A binder at this site had to satisfy a chemically mixed surface, with exposed hydrophobic side chains and open backbone lying among acidic and basic groups that are costly to strip of water. The target was a DUF4440 domain-containing protein from Burkholderiaceae, and the binder a nanobody. All structures were computed, as was the direction of every binding change, and none was confirmed by measurement.

Target: MATHLTEQEQQVLMPLEALLEGIRRRDRDAMMAQVMPEGGATIIRAGRVLHYSLRALIERPFLEGDADEQIYDPVILIDHDIAVIWASYKFFLNGALHHWGTDVVNLVCQGDGKWLIAGIADNSRT

Starting nanobody: QVQLVESGGGLVQAEGSLRLSCLVSGDIPSIDTMGWYRQAPGKQREFVARIYSSDLTFYADSVRGRFTISKDNSKKTLYLQMGSLQPEDTAVYYCRLFGGGGYWGQGTQVTVSS

Computed backbone of the complex, before any changes:
């Protein structure tokens, strides 16, 4: 039996999937279009907590090779103009699993009804 | 080795329907997220629809309400039911299995005449 997203859940998930497609295409403009650039990113890597703006995160050099981040079975919670996505992810580099973890993405609805990513937190394991 | 083979494409009149199939074969432990993409002449390949392992579905805005993605795990087959087709839906449609570097089929042509 298929599980359908509500229209609102579809719209909330779309910026995240577009951001991930931007990573695959190495398309910073497409990625930047999905976020509030002044928003925060909290990245946990090798026991360290790193903080960036979303602009700074997107402007970091791309890893060499074909990068592909895939999310799995996202959970979406929405209250009016605020939303959160909780999703497991796997990051592949040149077809090989590079690292994996959990993406926690918060979003806000703009005055025109568009959802933008306002913050990201993730962790990473190998 | 994983292989994806699309079928079901063809020529159809506007407002018509087609059902695409994608058969997954090869040595993989499980099928996870799958999707459909399309590429019109002179354009980049674009996302059409995705189905997660939980059977949750997600669509591009341009096809939402007209297309339905589904899968049959026992037949290792992904489907795309396309309705209310328009000329702008003309493209080569590709099946994708997520995981690794991404597995792609060879594509099946869909042509929608006015």
């Amino acid at each position: 039996m298929a599980t359908h997203l509500t229209e609102q859940e579809q719209q909330v998930l779309m910026p995240l999937e577009a951001l991930l497609e931007g990573i695959r295409r190495r398309d910073r403009d497409a990625m930047m279009a999905q976020v509030m650039p002044e928003g925060g990113a909290t990245i946990i890597r090798a026991g360290r907590v790193l903080h960036y703006s979303l602009r700074a995160l997107i402007e970091r050099p791309f890893l060499e090779g074909d990068a592909d981040e895939q999310i799995y079975d996202p959970v979406i919670l929405i209250d009016h103009d605020i939303a959160v996505i909780w999703a497991s992810y796997k990051f592949f580099l040149n077809g090989a699993l590079h690292h994996w973890g959990t993406d926690v993405v918060n979003l806000v609805c703009q005055g025109d009804g568009k959802w933008l990513i306002a913050g990201i937190a993730d962790n990473s394991r190998t | 080795q994983v292989q994806l083979v699309e079928s079901g494409g063809g020529l159809v009149q506007a407002e018509g329907s087609l059902r695409l199939s994608c058969l997954v074969s090869g040595d993989i432990p499980s099928i996870d997220t799958m999707g459909w993409y399309r590429q019109a002449p002179g354009k980049q390949r674009e996302f059409v629809a995705r189905i997660y392992s939980s059977d949750l579905t997600f669509y591009a805005d341009s096809v939402r309400g007209r297309f339905t993605i589904s899968k049959d795990n026992s037949k290792k087959t992904l489907y795309l039911q396309m309705g209310s087709l328009q000329p702008e839906d003309t493209a080569v449609y590709y099946c994708r299995l997520f995981g690794g570097g991404g597995y792609w089929g060879q594509g099946t042509q869909v042509t929608v005449s006015s």

Numbering runs sequentially along each chain rather than by an antibody scheme. In the starting model, CDR2 lay across the target's N-terminal segment, the helix bearing Leu13 and Glu17, and the loop at Asp73. CDR3 met the target's strand at Asp68 and Gln70, while the framework reached target Arg25. A script chose the edits, applying each round to the best sequence so far, the working design.

The first round, R50S/G99M, gave a variant predicted to bind far less tightly than the start. Binder Arg50 had formed a salt bridge with target Glu17, and the Gly99 backbone had hydrogen-bonded to target Gln70. No reliable pose emerged, so lost charge and added bulk were both plausible causes.

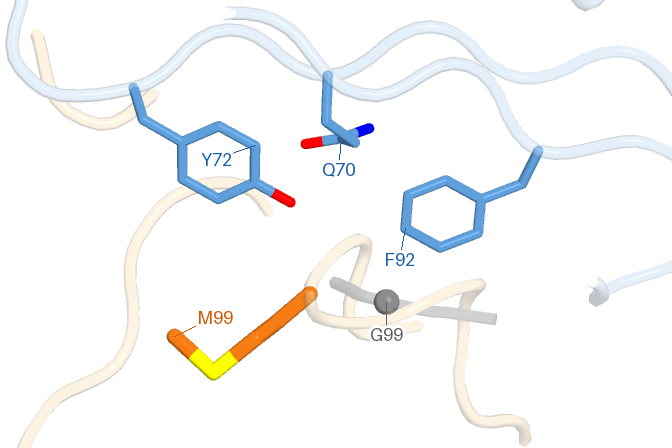
G99M near target Gln70, Tyr72 and Phe92, with the old side chain gray, the new one orange and target residues blue. These views use one predicted model apiece and draw its polar contacts as dashes; the discussion ignores those that don't recur across predictions.

With Y52L/G99S engineered in, the target was expected to find the binder a much looser partner. Binder Tyr52 had packed against target Leu13 and Pro74 while hydrogen-bonding to Glu17, a bond leucine cannot offer. The variant found no settled position.

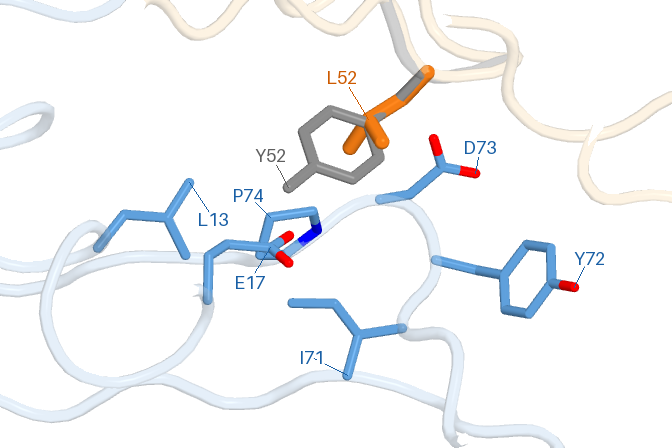
Y52L, laid onto the earlier pose, near target Leu13, Glu17 and Pro74.

Given L56Y/T57V, the nanobody was predicted to bind far worse. Binder Leu56 had rested on target Thr3 and Leu5, and Thr57 had paired backbone to backbone with Thr3. A bulky ring might have disturbed that pairing, but the model was too uncertain to tell.

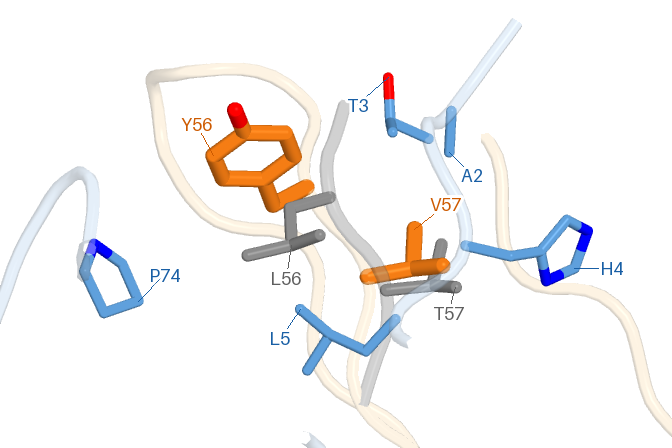
L56Y/T57V beside target Ala2 through Leu5 and Pro74.

Y52H/T57R yielded a much looser binder in the prediction, with no dependable pose. Histidine is polar and aromatic, but probably too short to reproduce tyrosine's reach to target Glu17. Arginine meanwhile put a long, charged chain beside the backbone pairing with target Thr3.

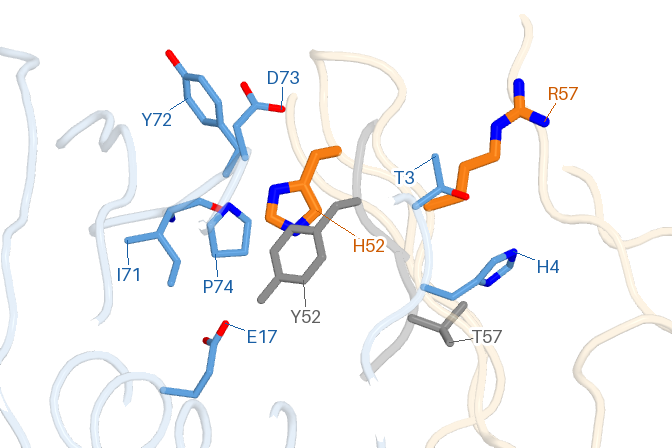
Y52H/T57R near target Thr3, His4, Glu17 and Pro74.

With S54M/Y59S, the modelled complex seemed more loosely bound. Both positions kept their backbone hydrogen bonds, to target Asp73 and Gln10 respectively, but methionine lost the serine hydroxyl's bond to Asp73. That loss, or removal of the ring at 59, apparently outweighed a new bond from binder Thr57 to target His4.

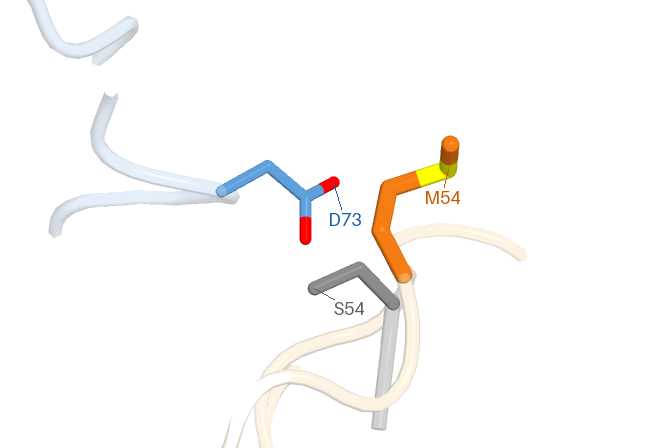
S54M beside target Asp73.

S54D/T57I was flagged for a large predicted affinity loss. Binder Ser54 had donated a hydrogen bond to target Asp73, so a carboxylate there would be expected to repel. Without a credible pose, the isoleucine's share remained unknown.

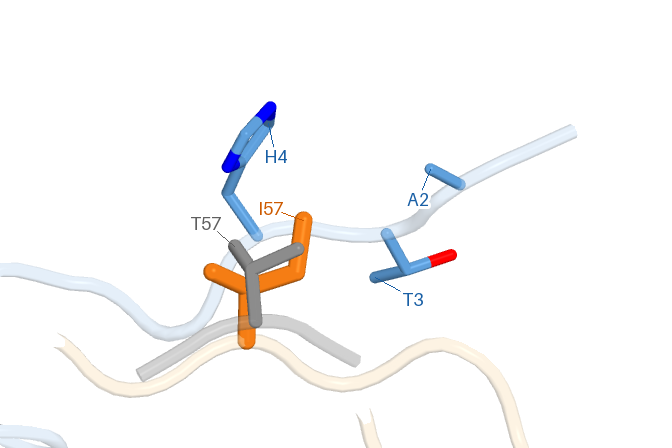
T57I beside target Ala2, Thr3 and His4.

The Y52V/S53W variant was computed to bind far less tightly, and could not be placed reliably. Valine removed the ring and hydroxyl that had met target Leu13, Pro74 and Glu17, while tryptophan replaced a small hydrogen-bond partner of target Asp73.

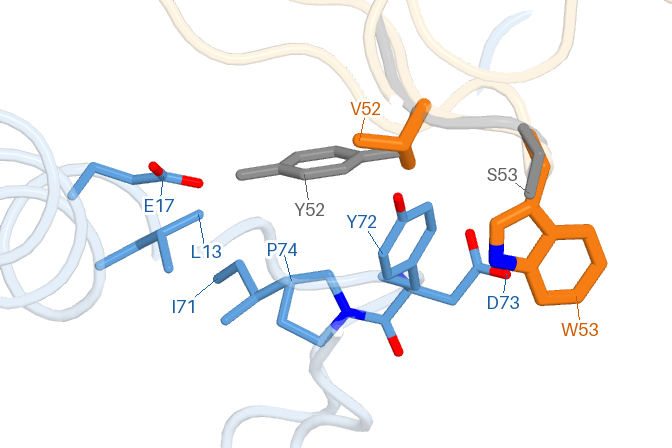
Y52V/S53W, laid onto the earlier pose, near target Glu17, Asp73 and Pro74.

T57L/F58L was expected to make the nanobody a tighter partner, and this became the working design. Binder Leu57 kept the backbone pairing with target Thr3 and added packing on Ala2 and His4. Leu58 retained the phenylalanine's contacts with target Leu5, Gln10, Leu13 and Met14, though not Glu17, and binder Phe47 now touched Met14. The extra coverage of the target's N-terminus was a plausible source of the gain, although neither edit was tried alone.

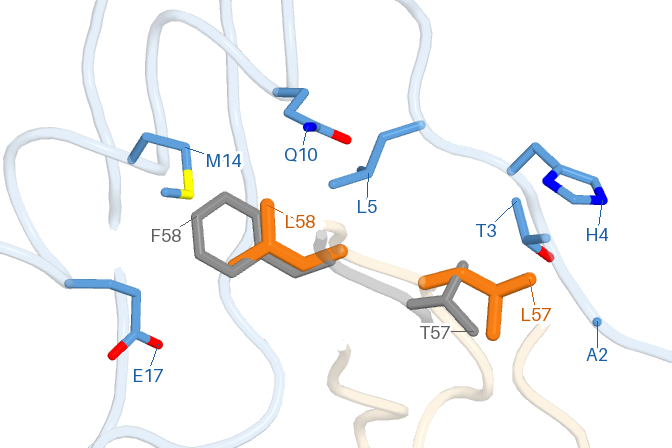
T57L/F58L against target Ala2 through Leu5, Gln10, Met14 and Glu17.

Given R50S/G99A, this binder was predicted to bind far worse. Even with only a methyl group added at 99, no trustworthy pose appeared. The salt bridge to target Glu17 had again been removed along with the glycine, so the two effects stayed entangled.

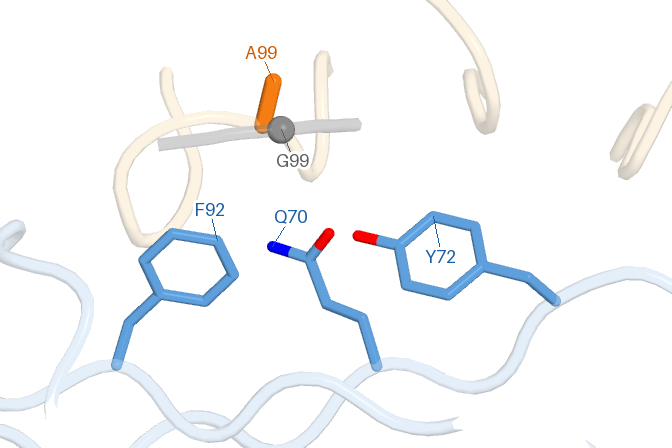
G99A near target Gln70, Tyr72 and Phe92.

Y52N/Y59A produced a looser binder in the model. The pose shifted, and binder Asn52 merely grazed target Ile71 and Tyr72 in place of the tyrosine's contacts. Binder Ala59 kept its backbone bond to target Gln10, but Ser53 let go of target Asp73. I took this as a hint that Tyr52 helped position CDR2.

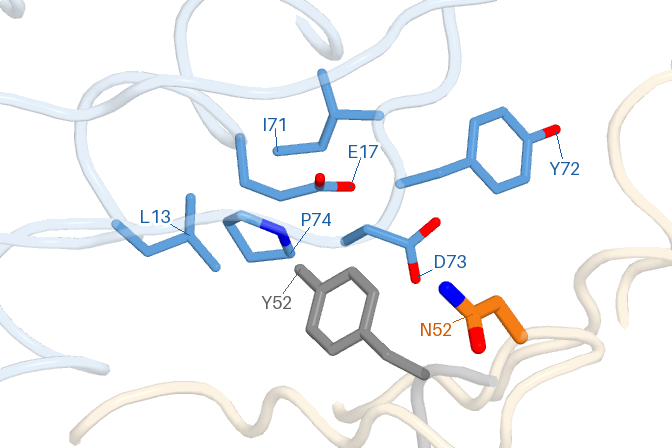
Y52N near target Leu13, Glu17, Ile71 and Tyr72.

With D32E/T33S in CDR1, the predicted complex seemed more tightly bound, and both edits were carried forward. Binder Asp32 had packed on target Tyr72 and Thr33 had brushed it, yet neither replacement touched the target consistently. Elsewhere, binder Arg50 gained a hydrogen bond to the target's Ile71 backbone and moved away from the like-charged Arg24, on which binder Trp104 now packed. Bonds from binder Arg45 and Ser53 were lost. Any benefit was presumably indirect.

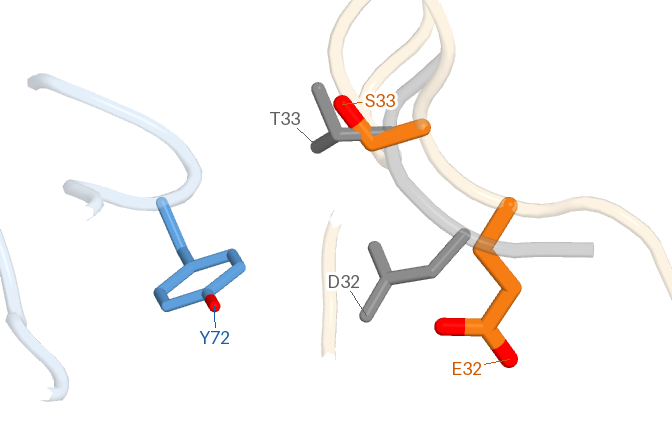
D32E/T33S near target Tyr72.

R50H/L56I came out as a large predicted loss of affinity. The nanobody adopted a different pose, with His50 on target Pro61 and Ile56 on target Leu63. Histidine, shorter and mostly neutral, was probably unable to hold target Glu17 and Ile71 as arginine had, though the isoleucine may have contributed.

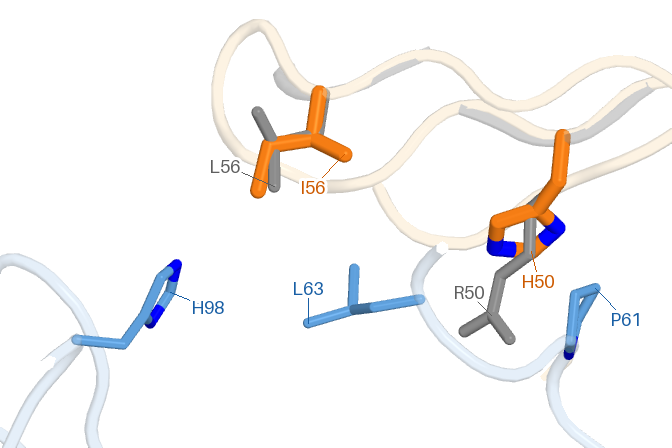
R50H/L56I, with the old binder laid onto the new pose, near target Pro61, Leu63 and His98.

The L58F/F98Y variant was computed to bind more tightly and became the working design. The restored Phe58 touched the same target residues as the leucine, which by then included Glu17, and binder Phe47 left target Met14. Binder Tyr98 packed on target Gln70 as phenylalanine had. These contacts did not explain the gain.

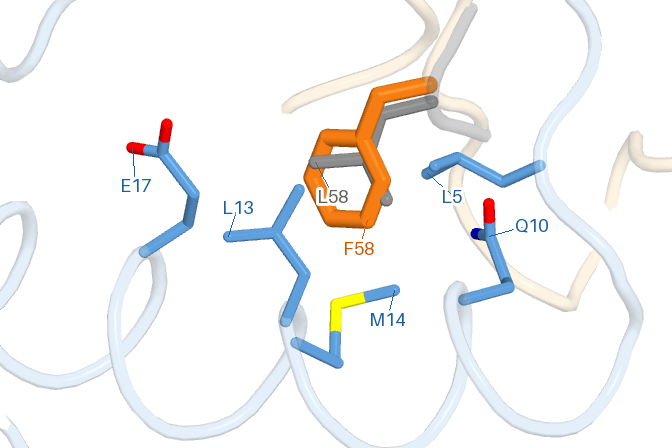
L58F against target Leu5, Gln10, Leu13, Met14 and Glu17.

F58L/G99A was expected to leave the target a much looser partner. Binder Leu58 covered the same patch as before, but Ala99 lost the glycine's backbone bonds to target Gln70 and Tyr72. New bonds from binder Arg50 and Tyr98 to Gln70 did not compensate. Glycine may have allowed a close approach or backbone conformation that alanine could not.

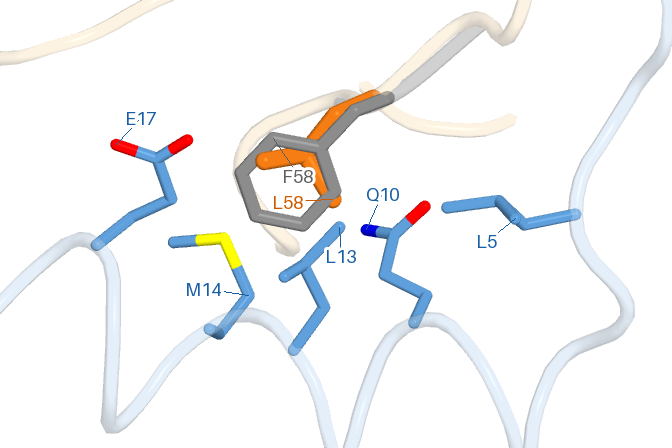
F58L against target Leu5, Gln10, Leu13, Met14 and Glu17.

Given S53R/G99A, the nanobody was predicted to bind worse. Binder Arg53 turned a recovered hydrogen bond to target Asp73 into a salt bridge, and binder Arg64 paired with target Glu7. However, Ala99 again lost its hold, while binder Arg50 left target Ile71 and Phe58 left target Leu5. The new charge pairs apparently could not repay those losses.

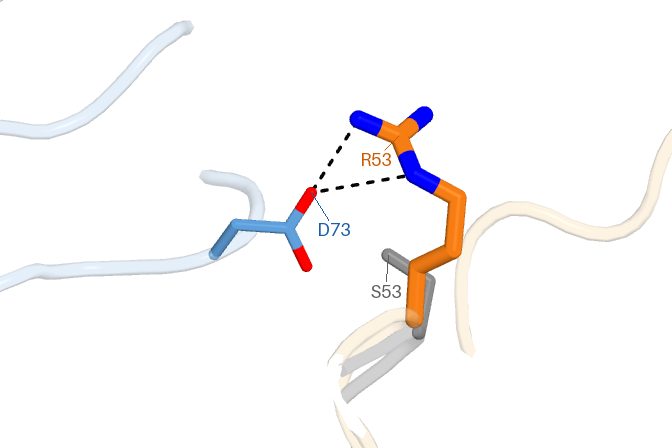
S53R beside target Asp73.

Y52M/L57Y gave a far looser binder by prediction, with no reliable pose. Methionine could not replace the tyrosine's bond to target Glu17, and a ring at 57 may have fitted poorly where leucine had lain on target Ala2.

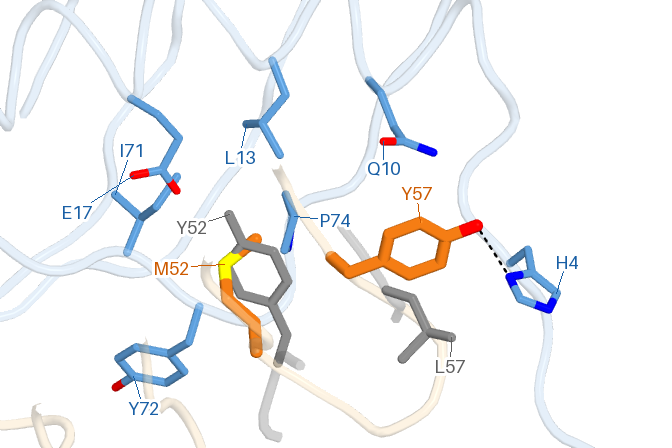
Y52M/L57Y near target His4, Leu13, Glu17 and Pro74.

With Y52I/G101E, the computed complex seemed far more loosely bound and had no settled geometry. Besides removing the tyrosine, the edits put a carboxylate where binder Gly101 had skimmed target Asp68, Phe92 and Gly95, possibly inviting repulsion from the aspartate.

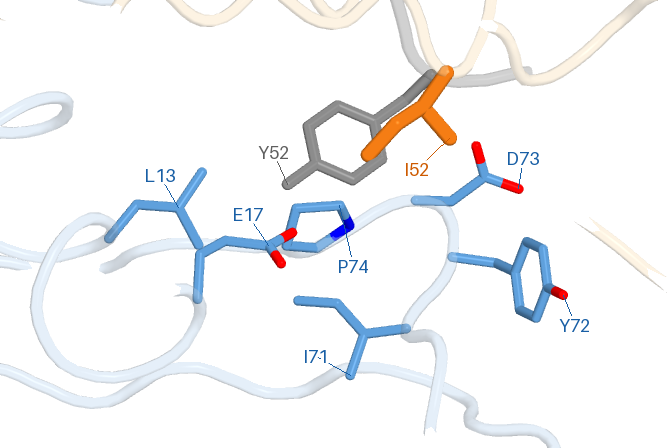
Y52I, laid onto the earlier pose, near target Leu13, Glu17 and Pro74.

Y59F/Y98F was flagged as a predicted affinity loss. Both binder residues kept their contacts, with target Gln10 and Gln70 respectively, but binder Gly99 lost its backbone bond to target Tyr72. Perhaps the Tyr98 hydroxyl helped organize CDR3, which would fit the earlier gain, though the hydroxyl at 59 had gone too.

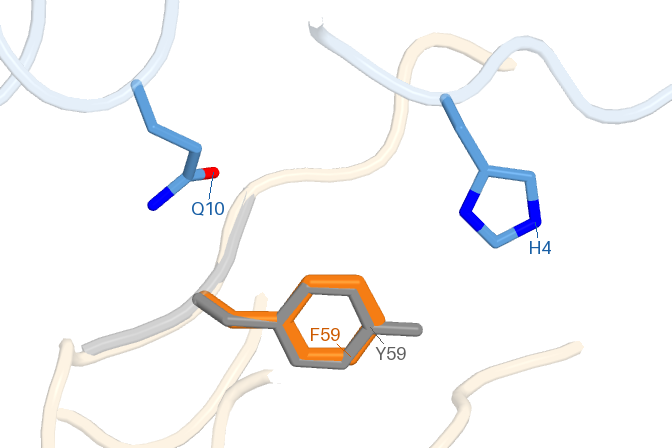
Y59F near target His4 and Gln10.

The D55G/F58L variant was predicted to bind about as tightly as the working design, which was retained. Binder Gly55 kept the backbone pairing with target Thr3 and Leu58 kept its packing, though binder Ser54 lost its side-chain bond to target Asp73. This apparent tolerance of leucine pointed to Ala99 as the main liability in F58L/G99A.

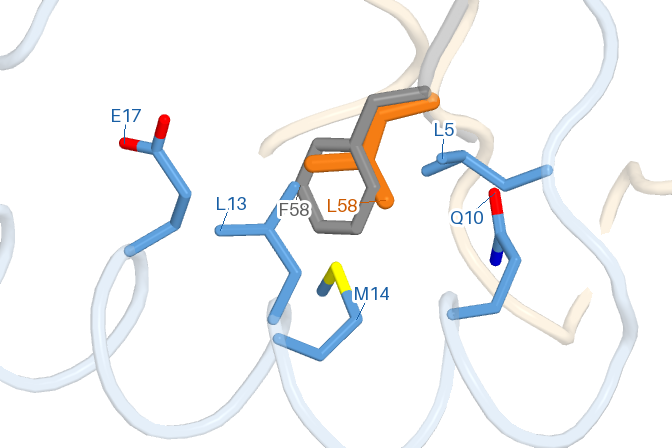
F58L against target Leu5, Gln10, Leu13, Met14 and Glu17.

The best design overall came from the L58F/F98Y round and differed from the start by D32E/T33S/T57L/F98Y. It was predicted to bind far better than the starting nanobody, with a confidently modelled interface.

Final nanobody: QVQLVESGGGLVQAEGSLRLSCLVSGDIPSIESMGWYRQAPGKQREFVARIYSSDLLFYADSVRGRFTISKDNSKKTLYLQMGSLQPEDTAVYYCRLYGGGGYWGQGTQVTVSS

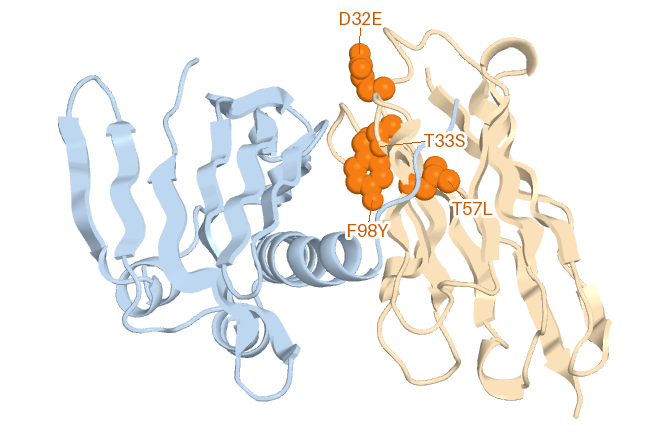
The final complex, with the target pale blue, the binder pale orange and side chains that differ from the start as orange spheres.

For this target, the predictions favored an interface carried by CDR2 and supported by CDR3, although paired edits leave each assignment an inference. They favored arginine at binder position 50 for target Glu17 and the Ile71 backbone, and tyrosine at 52 to combine packing on target Leu13 and Pro74 with a bond to Glu17. Small hydroxyl side chains at 53 and 54 suited target Asp73. Leucines at 56 and 57 covered the target's N-terminal segment, with binder backbone at 55 and 57 pairing with Thr3. Position 58 took phenylalanine or leucine against the target's helix, and tyrosine was preferred at 59. In CDR3, Arg96 paired with target Asp68, while Tyr98 and Gly99 suited the strand around target Gln70. The predictions argued against replacing binder Arg50 or Tyr52, adding any side chain at 99, or placing acidic groups beside target Asp68 or Asp73.